Designing a minibinder for an NlpC/P60 domain-containing protein

The target is an NlpC/P60 domain-containing protein.

Target sequence: MSHCGDLIGVPYRLGSDGSDGSIDCIHLCYRVWERVGIKAPEFKQSWYEASKWTICRDLMRWGVRVEKPAYDGDILLLRQQSKAFAVTWQTGILYINPHIEKVAWASAQLFQGQPCFRSRSS

Starting binder sequence: GEEERERYNKAFNKMVKLASKVYKKFPEKTIESLLAKYGLSFGDLDKMPPDEVAEVLKELLKH

Here is the predicted structure of the unmutated complex.
Amino acid sequence: MSHCGDLIGVPYRLGSDGSDGSIDCIHLCYRVWERVGIKAPEFKQSWYEASKWTICRDLMRWGVRVEKPAYDGDILLLRQQSKAFAVTWQTGILYINPHIEKVAWASAQLFQGQPCFRSRSS
Amino acid sequence: GEEERERYNKAFNKMVKLASKVYKKFPEKTIESLLAKYGLSFGDLDKMPPDEVAEVLKELLKH
Repeated sequence: MSHCGDLIGVPYRLGSDGSDGSIDCIHLCYRVWERVGIKAPEFKQSWYEASKWTICRDLMRWGVRVEKPAYDGDILLLRQQSKAFAVTWQTGILYINPHIEKVAWASAQLFQGQPCFRSRSS
Repeated sequence: GEEERERYNKAFNKMVKLASKVYKKFPEKTIESLLAKYGLSFGDLDKMPPDEVAEVLKELLKH
């Protein structure tokens, strides 16, 4: 149930939730949360257009800020001006964007300094 | 440019840290009430750049 390895290599498509064989950065987080048993926040289509403050507020309602990713499902809110997320799994970070085109899994060291949030629910 | 991006990233990180402190200190209804004393709503914060939101959050922490 907590296995997320088959997400690696799934191609990018904005707005895709994984059901059509592609996924985006927001839905990647939701698929990981589902598989690791973390209650996700309500999915909001408006997150694609929301301010960073609104996303931060929503994450503060869902969980708490932590200094570093450590547990499966910890989410990173990437500091770029565009809205981008990454999610922790087995001491690494799963992430996807149009540049890399497919879900990758990399060391948390590559994501140092990114704001990180952990689900309040267990 | 690169300099603008760095300033944005620093402001964003500062905003997130301050928001964490505010949410630790106050229930959300209290945060909303404090914002109202400054004539602000959560919706007003949505329209602000991160450095301006950070300044508002610093004011809330004085309470």

Every structure here is predicted, and every verdict on binding is computed from those structures rather than measured.

Problem 1. The starting binder is the first working design. What does p.Glu4Tyr, in its first helix, do to it? Solution. The edit is computed to be neutral. Neither glutamate nor tyrosine keeps a steady contact with the target, so the aromatic ring apparently has nothing to settle against. The working design keeps Glu4.

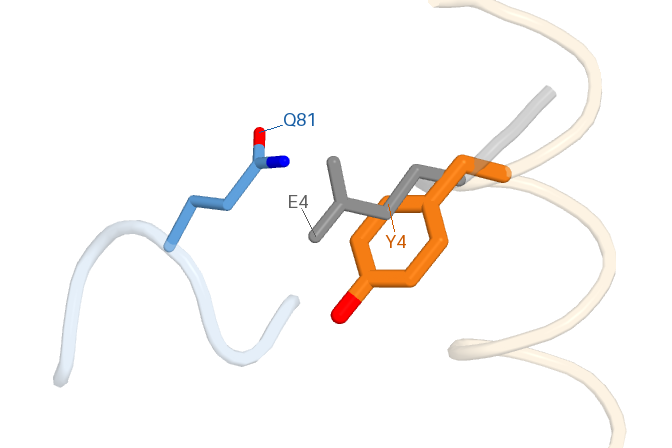
The edit p.Glu4Tyr near target Gln81, with the old side chain in gray, the new one in orange and target residues in blue. Dashes in these pictures mark polar contacts in a single prediction; a bond that most other predictions lack is treated as absent in the text.

Problem 2. How does the binder respond to p.Asp46Val in its third helix? Solution. This mutant is computed to be unfavorable. Binder Asp46 hydrogen-bonds to target Ser51 and Thr54, whereas the valine mutant cannot be placed on the target with confidence. Valine's side chain has no oxygen or nitrogen to offer these polar neighbors, which probably explains the loss. Asp46 stays.

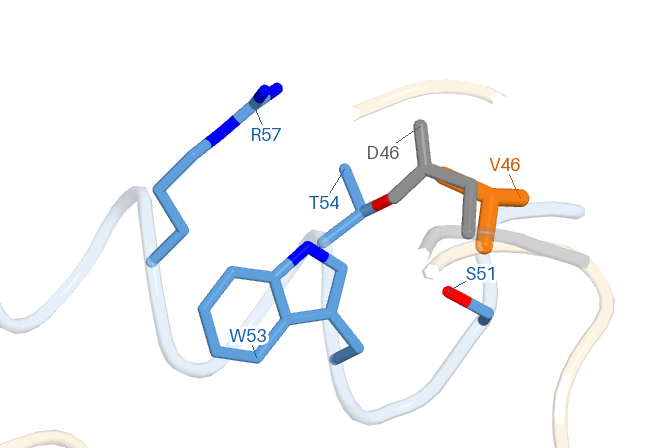
The edit p.Asp46Val with target Ser51, Trp53, Thr54 and Arg57.

Problem 3. What follows from placing a negative charge in the first helix with p.Asn9Asp? Solution. Predicted binding is about the same. Binder Asn9 rests against target Arg79, and aspartate does likewise without forming a salt bridge. Simply being near an opposite charge seems to add little here, and the edit is set aside.

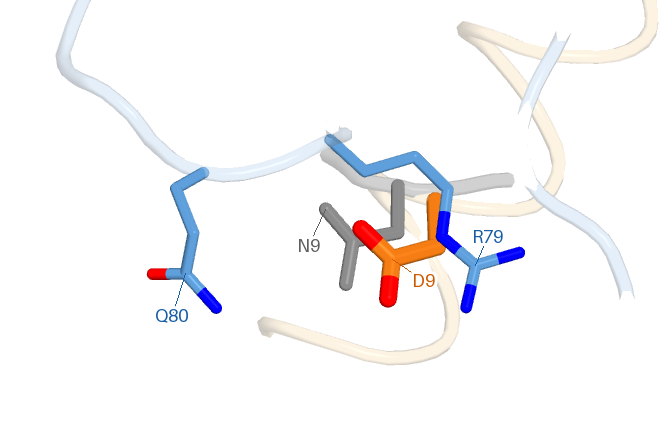
The edit p.Asn9Asp beside target Arg79 and Gln80.

Problem 4. What is the effect of p.Leu57Asp in the binder's fourth helix? Solution. It is computed to be strongly unfavorable. Binder Leu57 lies against target Trp53, and with aspartate no reliable bound arrangement emerges. The likely reason is that a short, charged side chain gives up hydrophobic contact with the indole ring and is costly to remove from water. Leu57 is retained.

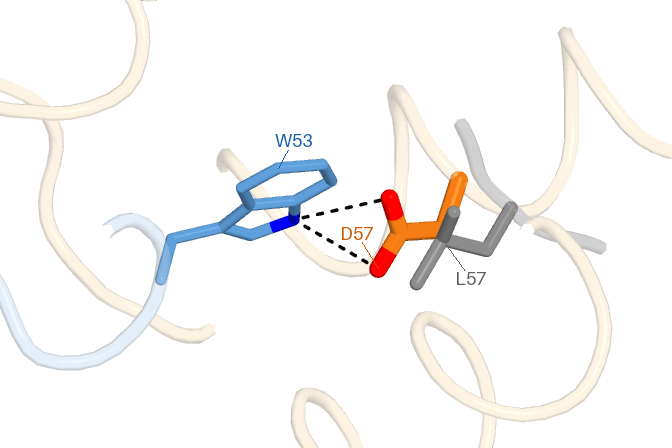
The edit p.Leu57Asp next to target Trp53.

Problem 5. How does a mutant with p.Val16Glu in the first helix compare with the working design? Solution. The computed effect is very unfavorable. Binder Val16 nestles among target Cys56, Arg65, Pro115 and Phe117, while the mutant's position on the target is uncertain. Despite the arginine, this patch is largely nonpolar, and it appears to suit a compact hydrocarbon better than a longer acid. Val16 remains.

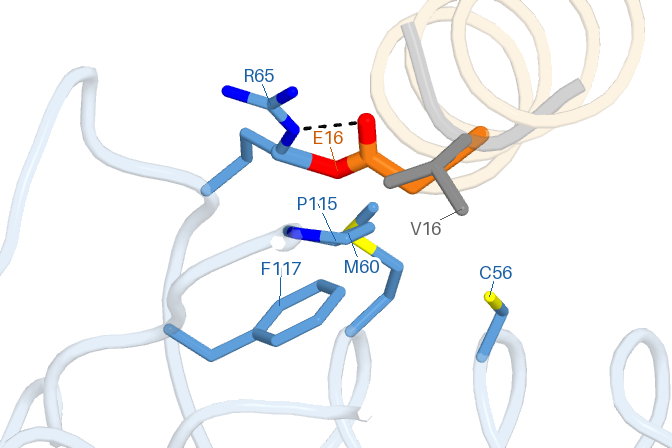
The edit p.Val16Glu among target Cys56, Met60, Arg65, Pro115 and Phe117.

Problem 6. What happens when p.Lys17Glu reverses a charge in the first helix? Solution. The reversal is computed to make little difference. Binder Lys17 touches target Arg65, but glutamate holds no lasting contact with the target. The possible pairing of opposite charges does not appear in the model, and the working design keeps lysine.

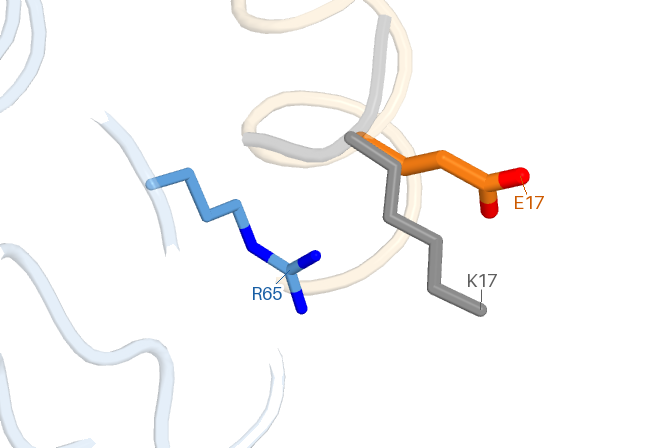
The edit p.Lys17Glu near target Arg65.

Problem 7. What comes of combining p.Glu4Asn and p.Met15Arg, both in the first helix? Solution. The pair is computed to be highly unfavorable. Binder Glu4 has no steady partner, Met15 leans on target Trp53, and the mutant yields no trustworthy complex. Putting a charge where methionine meets the ring is the more plausible cause, although neither edit is tested alone. Both are discarded.

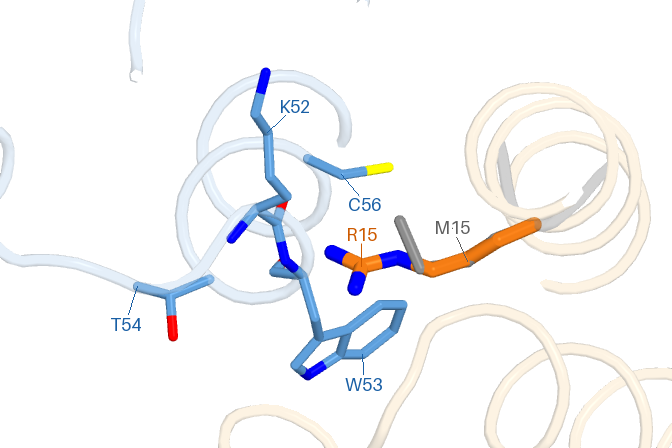
The edit p.Met15Arg, overlaid on the working design's pose, with target Lys52, Trp53, Thr54 and Cys56.

Problem 8. How do p.Phe12Glu and p.Val16Asp, a turn apart in the first helix, affect the design? Solution. Together they are computed to be strongly unfavorable. Binder Phe12 fits against target Lys52, Leu77, Arg79 and Pro115, and Val16 occupies the adjoining patch around target Cys56. With both acids present, no dependable pose is found. Loss of nonpolar packing would agree with the result for p.Val16Glu, but the share due to position 12 cannot be separated. Neither edit is kept.

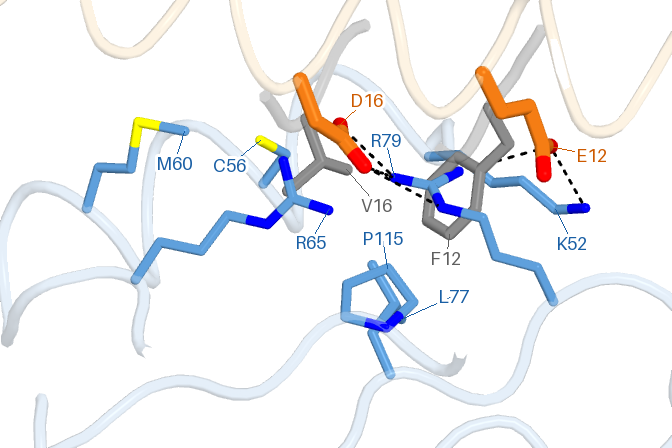
The edits p.Phe12Glu and p.Val16Asp with target Lys52, Cys56, Arg65, Leu77, Arg79 and Pro115.

Problem 9. What results from p.Asn13Asp in the first helix together with p.Leu45Met in the third? Solution. This mutant is computed to be favorable and becomes the working design. Binder Asn13 touches target Arg79 and Pro115 and hydrogen-bonds to the backbone of Gly113. Aspartate keeps only Arg79 as a partner, but forms a salt bridge with it. Binder Met45 meets target Trp53 as leucine does, and a backbone hydrogen bond appears between binder Asp46 and target Ser51. The charge pair is an appealing explanation, though the flexible methionine may also contribute.

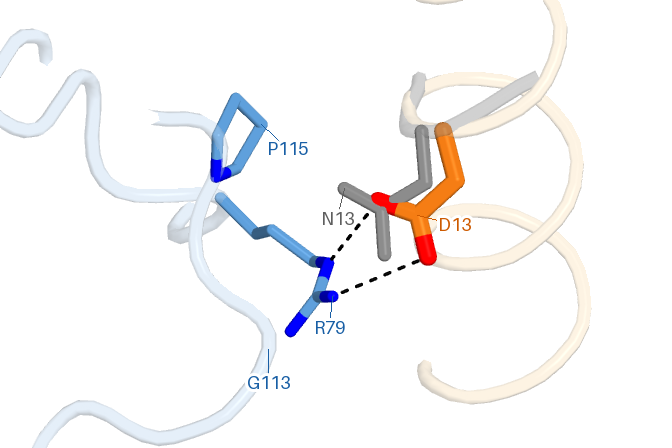
The edit p.Asn13Asp with target Arg79, Gly113 and Pro115.

Problem 10. What does an aromatic ring do in the first helix when introduced by p.Asn9Phe? Solution. The computed outcome is essentially unchanged. Phenylalanine lies along target Arg79, as asparagine does, so the extra bulk finds no new partner. Elsewhere, binder Asp46 trades its backbone hydrogen bond with target Ser51 for a side-chain one. The edit is not carried forward.

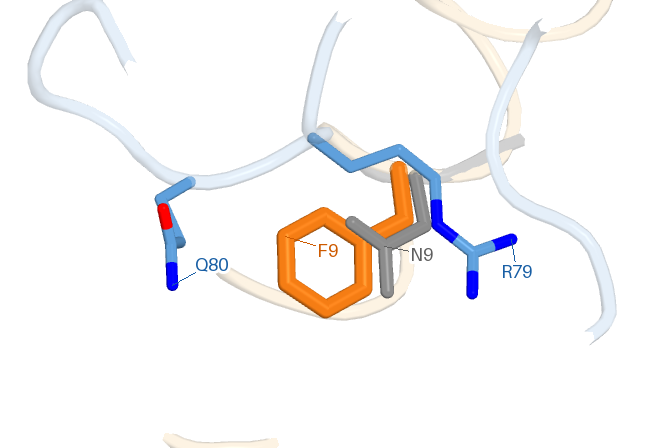
The edit p.Asn9Phe beside target Arg79 and Gln80.

Problem 11. How does the design fare with p.Pro50Phe in the fourth helix? Solution. The edit is computed to be favorable. Binder Pro50 has no steady contact, whereas phenylalanine reaches target Lys52, probably using the hydrocarbon stretch of the lysine as a packing surface. Binder Glu28 also gains a salt bridge to target Arg57, and the hydrogen bond from binder Asp46 to target Ser51 shifts from backbone to side chain. Phe50 joins the working design.

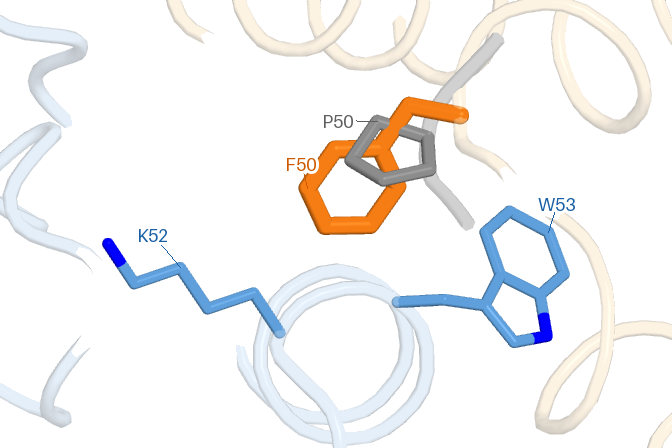
The edit p.Pro50Phe with target Lys52 and Trp53.

Problem 12. What is the consequence of p.Ser20Glu in the first helix? Solution. This mutant is computed to be neutral. Glutamate preserves serine's contacts with target Met60 and Arg65 and adds a salt bridge to the latter. Binder Tyr8 gains a hydrogen bond to the backbone of target Arg79, but binder Glu28 loses its bridge to target Arg57. The gains and loss may offset each other, and the working design is unchanged.

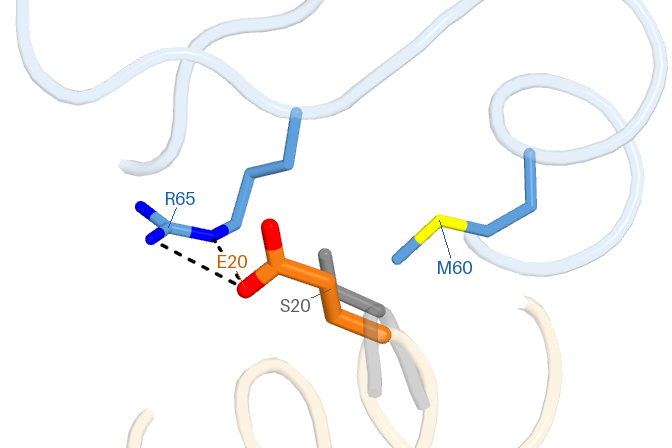
The edit p.Ser20Glu against target Met60 and Arg65.

Problem 13. What happens with p.Lys17Asp, which puts a short acid in the first helix? Solution. Predicted binding stays roughly level. Binder Lys17 sits close to the like charge of target Arg65, and aspartate turns that encounter into a salt bridge. However, binder Ser20 loses touch with target Met60, and binder Glu28 no longer pairs with target Arg57. A local gain may again be cancelled elsewhere, and the mutant is set aside.

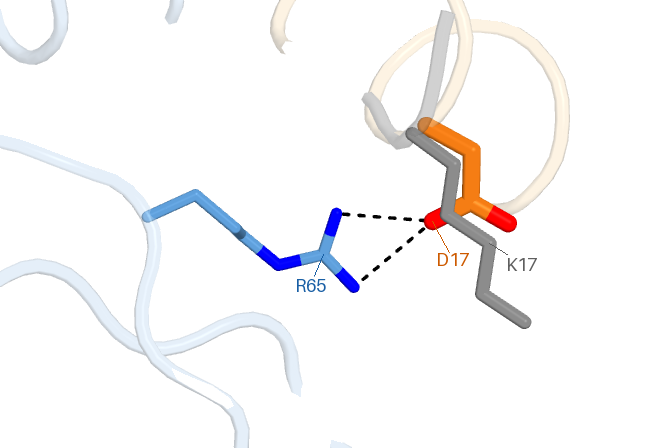
The edit p.Lys17Asp near target Arg65.

Problem 14. How do p.Tyr23Phe in the first helix and p.Ala36Lys in the second act together? Solution. Their computed effect is neutral. Binder Tyr23 contacts target Met60, and phenylalanine reaches Arg57 as well, while the salt bridge from binder Glu28 to that arginine disappears. Binder position 36 has no steady partner in either form. One interaction seems to be exchanged for another, and the pair is not adopted.

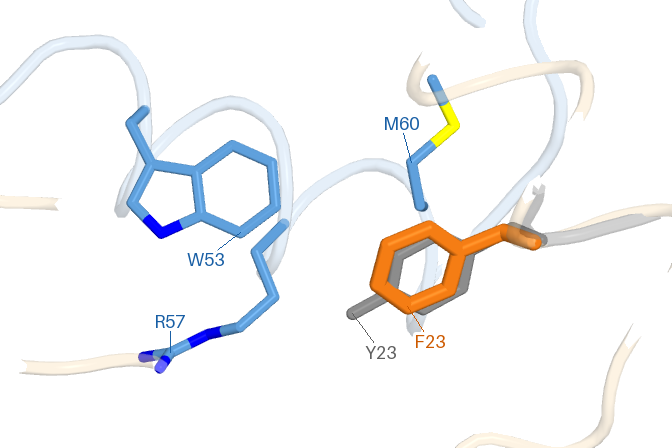
The edit p.Tyr23Phe with target Trp53, Arg57 and Met60.

Problem 15. What does p.Asn9Ile, a branched hydrocarbon in the first helix, do to the design? Solution. It is computed to be favorable and enters the working design. Isoleucine rests on target Arg79, just as asparagine, aspartate and phenylalanine do, so the contacts do not explain the gain. Its shape may fit the arginine more closely. Hydrophobicity alone is an inadequate reason, since phenylalanine is neutral here in an earlier background.

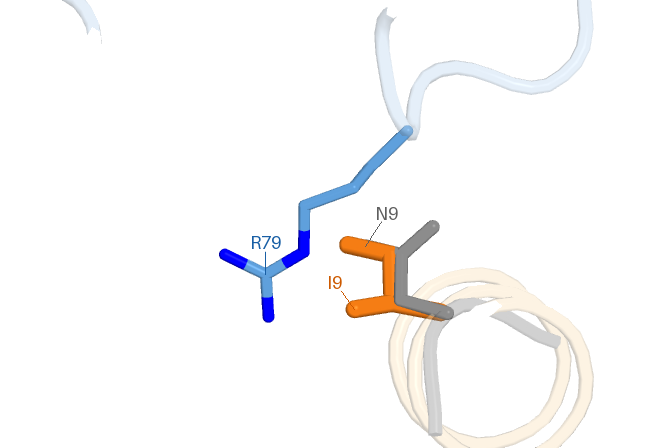
The edit p.Asn9Ile beside target Arg79.

Problem 16. What is the result of pairing p.Ser20Glu in the first helix with p.Asp46Asn in the third? Solution. The combination is computed to be favorable, and both edits are kept. Binder Glu20 retains serine's packing against target Met60 and Arg65 and adds a salt bridge to Arg65. Binder Asn46 keeps aspartate's hydrogen bonds to target Ser51 and Thr54 and adds one to the Ser51 backbone, perhaps because an amide can donate as well as accept. Binder Tyr8 gains a hydrogen bond to the backbone of target Gln81, while binder Glu28 loses its bridge to target Arg57. The earlier neutral result for p.Ser20Glu points toward Asn46 or a joint effect, but the background now differs and Asn46 is never tested alone.

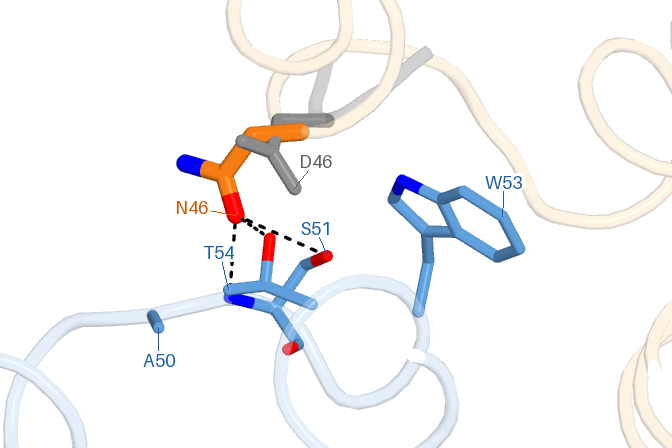
The edit p.Asp46Asn with target Ala50, Ser51, Trp53 and Thr54.

Problem 17. How does a mutant fare with p.Phe12His and p.Glu20Asp in the first helix and p.Phe42Tyr in the third? Solution. It is computed to be very unfavorable. Binder His12 still meets target Lys52, Arg79 and Pro115 but loses Leu77. Binder Asp20 keeps the bridge to target Arg65 but no longer reaches Met60. Binder Tyr42 touches target Trp53 and Arg57 as phenylalanine does, and binder Tyr8 loses a hydrogen bond to target Lys52. Reduced nonpolar packing from the smaller side chains is a reasonable inference, though the added hydroxyl could matter too, and no single edit can be blamed. All are dropped.

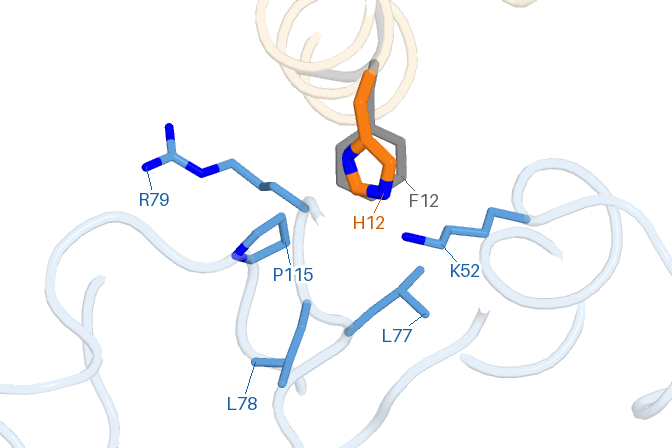
The edit p.Phe12His among target Lys52, Leu77, Leu78, Arg79 and Pro115.

Problem 18. What follows from p.Lys17Asp and p.Tyr23Phe in the first helix along with p.Glu32Arg in the second? Solution. The set is computed to be favorable and is carried forward. Binder Lys17 has no steady contact in this background, while Asp17 forms a salt bridge with target Arg65. Binder Phe23 adds target Trp53 to tyrosine's contacts with Arg57 and Met60, and binder Val16 regains contact with target Arg65. Binder Arg32, replacing a glutamate with no steady partner, comes near the like charge of target Arg61, which offers no obvious benefit. Since the first two edits appear in neutral mutants earlier, their value may depend on context, and the credit cannot be divided.

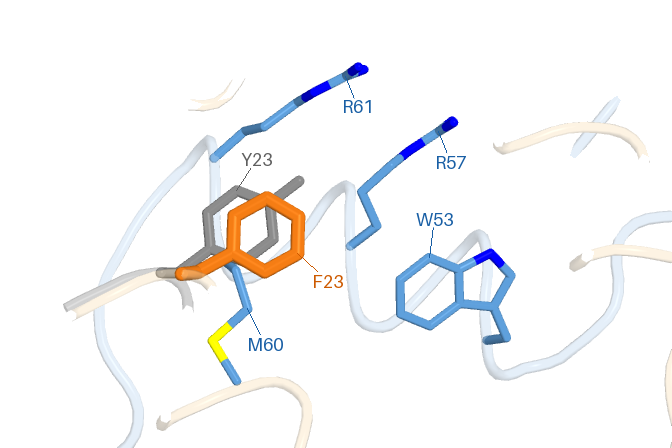
The edit p.Tyr23Phe with target Trp53, Arg57, Met60 and Arg61.

This last working design is the best overall, and its predicted binding is far more favorable than that of the start, with a confidently modelled interface. It carries p.Asn9Ile, p.Asn13Asp, p.Lys17Asp, p.Ser20Glu, p.Tyr23Phe, p.Glu32Arg, p.Leu45Met, p.Asp46Asn and p.Pro50Phe.

Final binder sequence: GEEERERYIKAFDKMVDLAEKVFKKFPEKTIRSLLAKYGLSFGDMNKMPFDEVAEVLKELLKH

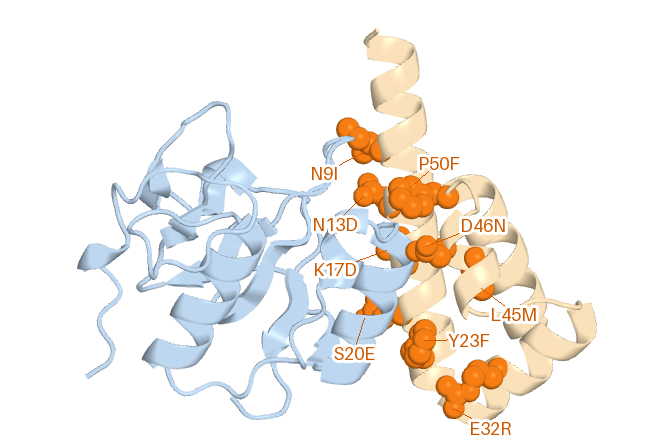
The whole final complex, with the target in pale blue, the binder in pale orange and side chains that differ from the start as orange spheres.

Against this target, the predictions favor a nonpolar core. Binder Met15, Phe23, Phe42, Met45, Val53 and Leu57 gather around target Trp53. The large ring of binder Phe12 covers target Leu77 and Pro115, and compact binder Val16 sits against target Cys56. Packing onto long basic side chains extends this core, with binder Phe50 on target Lys52 and binder Ile9 on target Arg79, each computed to be favorable as a single edit.

Around the core, the favored designs set acids against the target's arginines: binder Asp13 with Arg79, binder Asp17 and Glu20 with Arg65, and binder Glu28 with Arg61. A new salt bridge does not ensure a predicted gain, however, and the added acids are favorable only in combination with other edits. Binder position 46 appears to need a small hydrogen-bonding side chain, asparagine or aspartate, for target Ser51 and Thr54.

The predictions argue against acids at binder positions 16 and 57 and against valine at 46. With less certainty, because the edits come in groups, they also discourage a charge at 15, a polar replacement for Phe12, and a shorter acid at 20 that gives up contact with target Met60.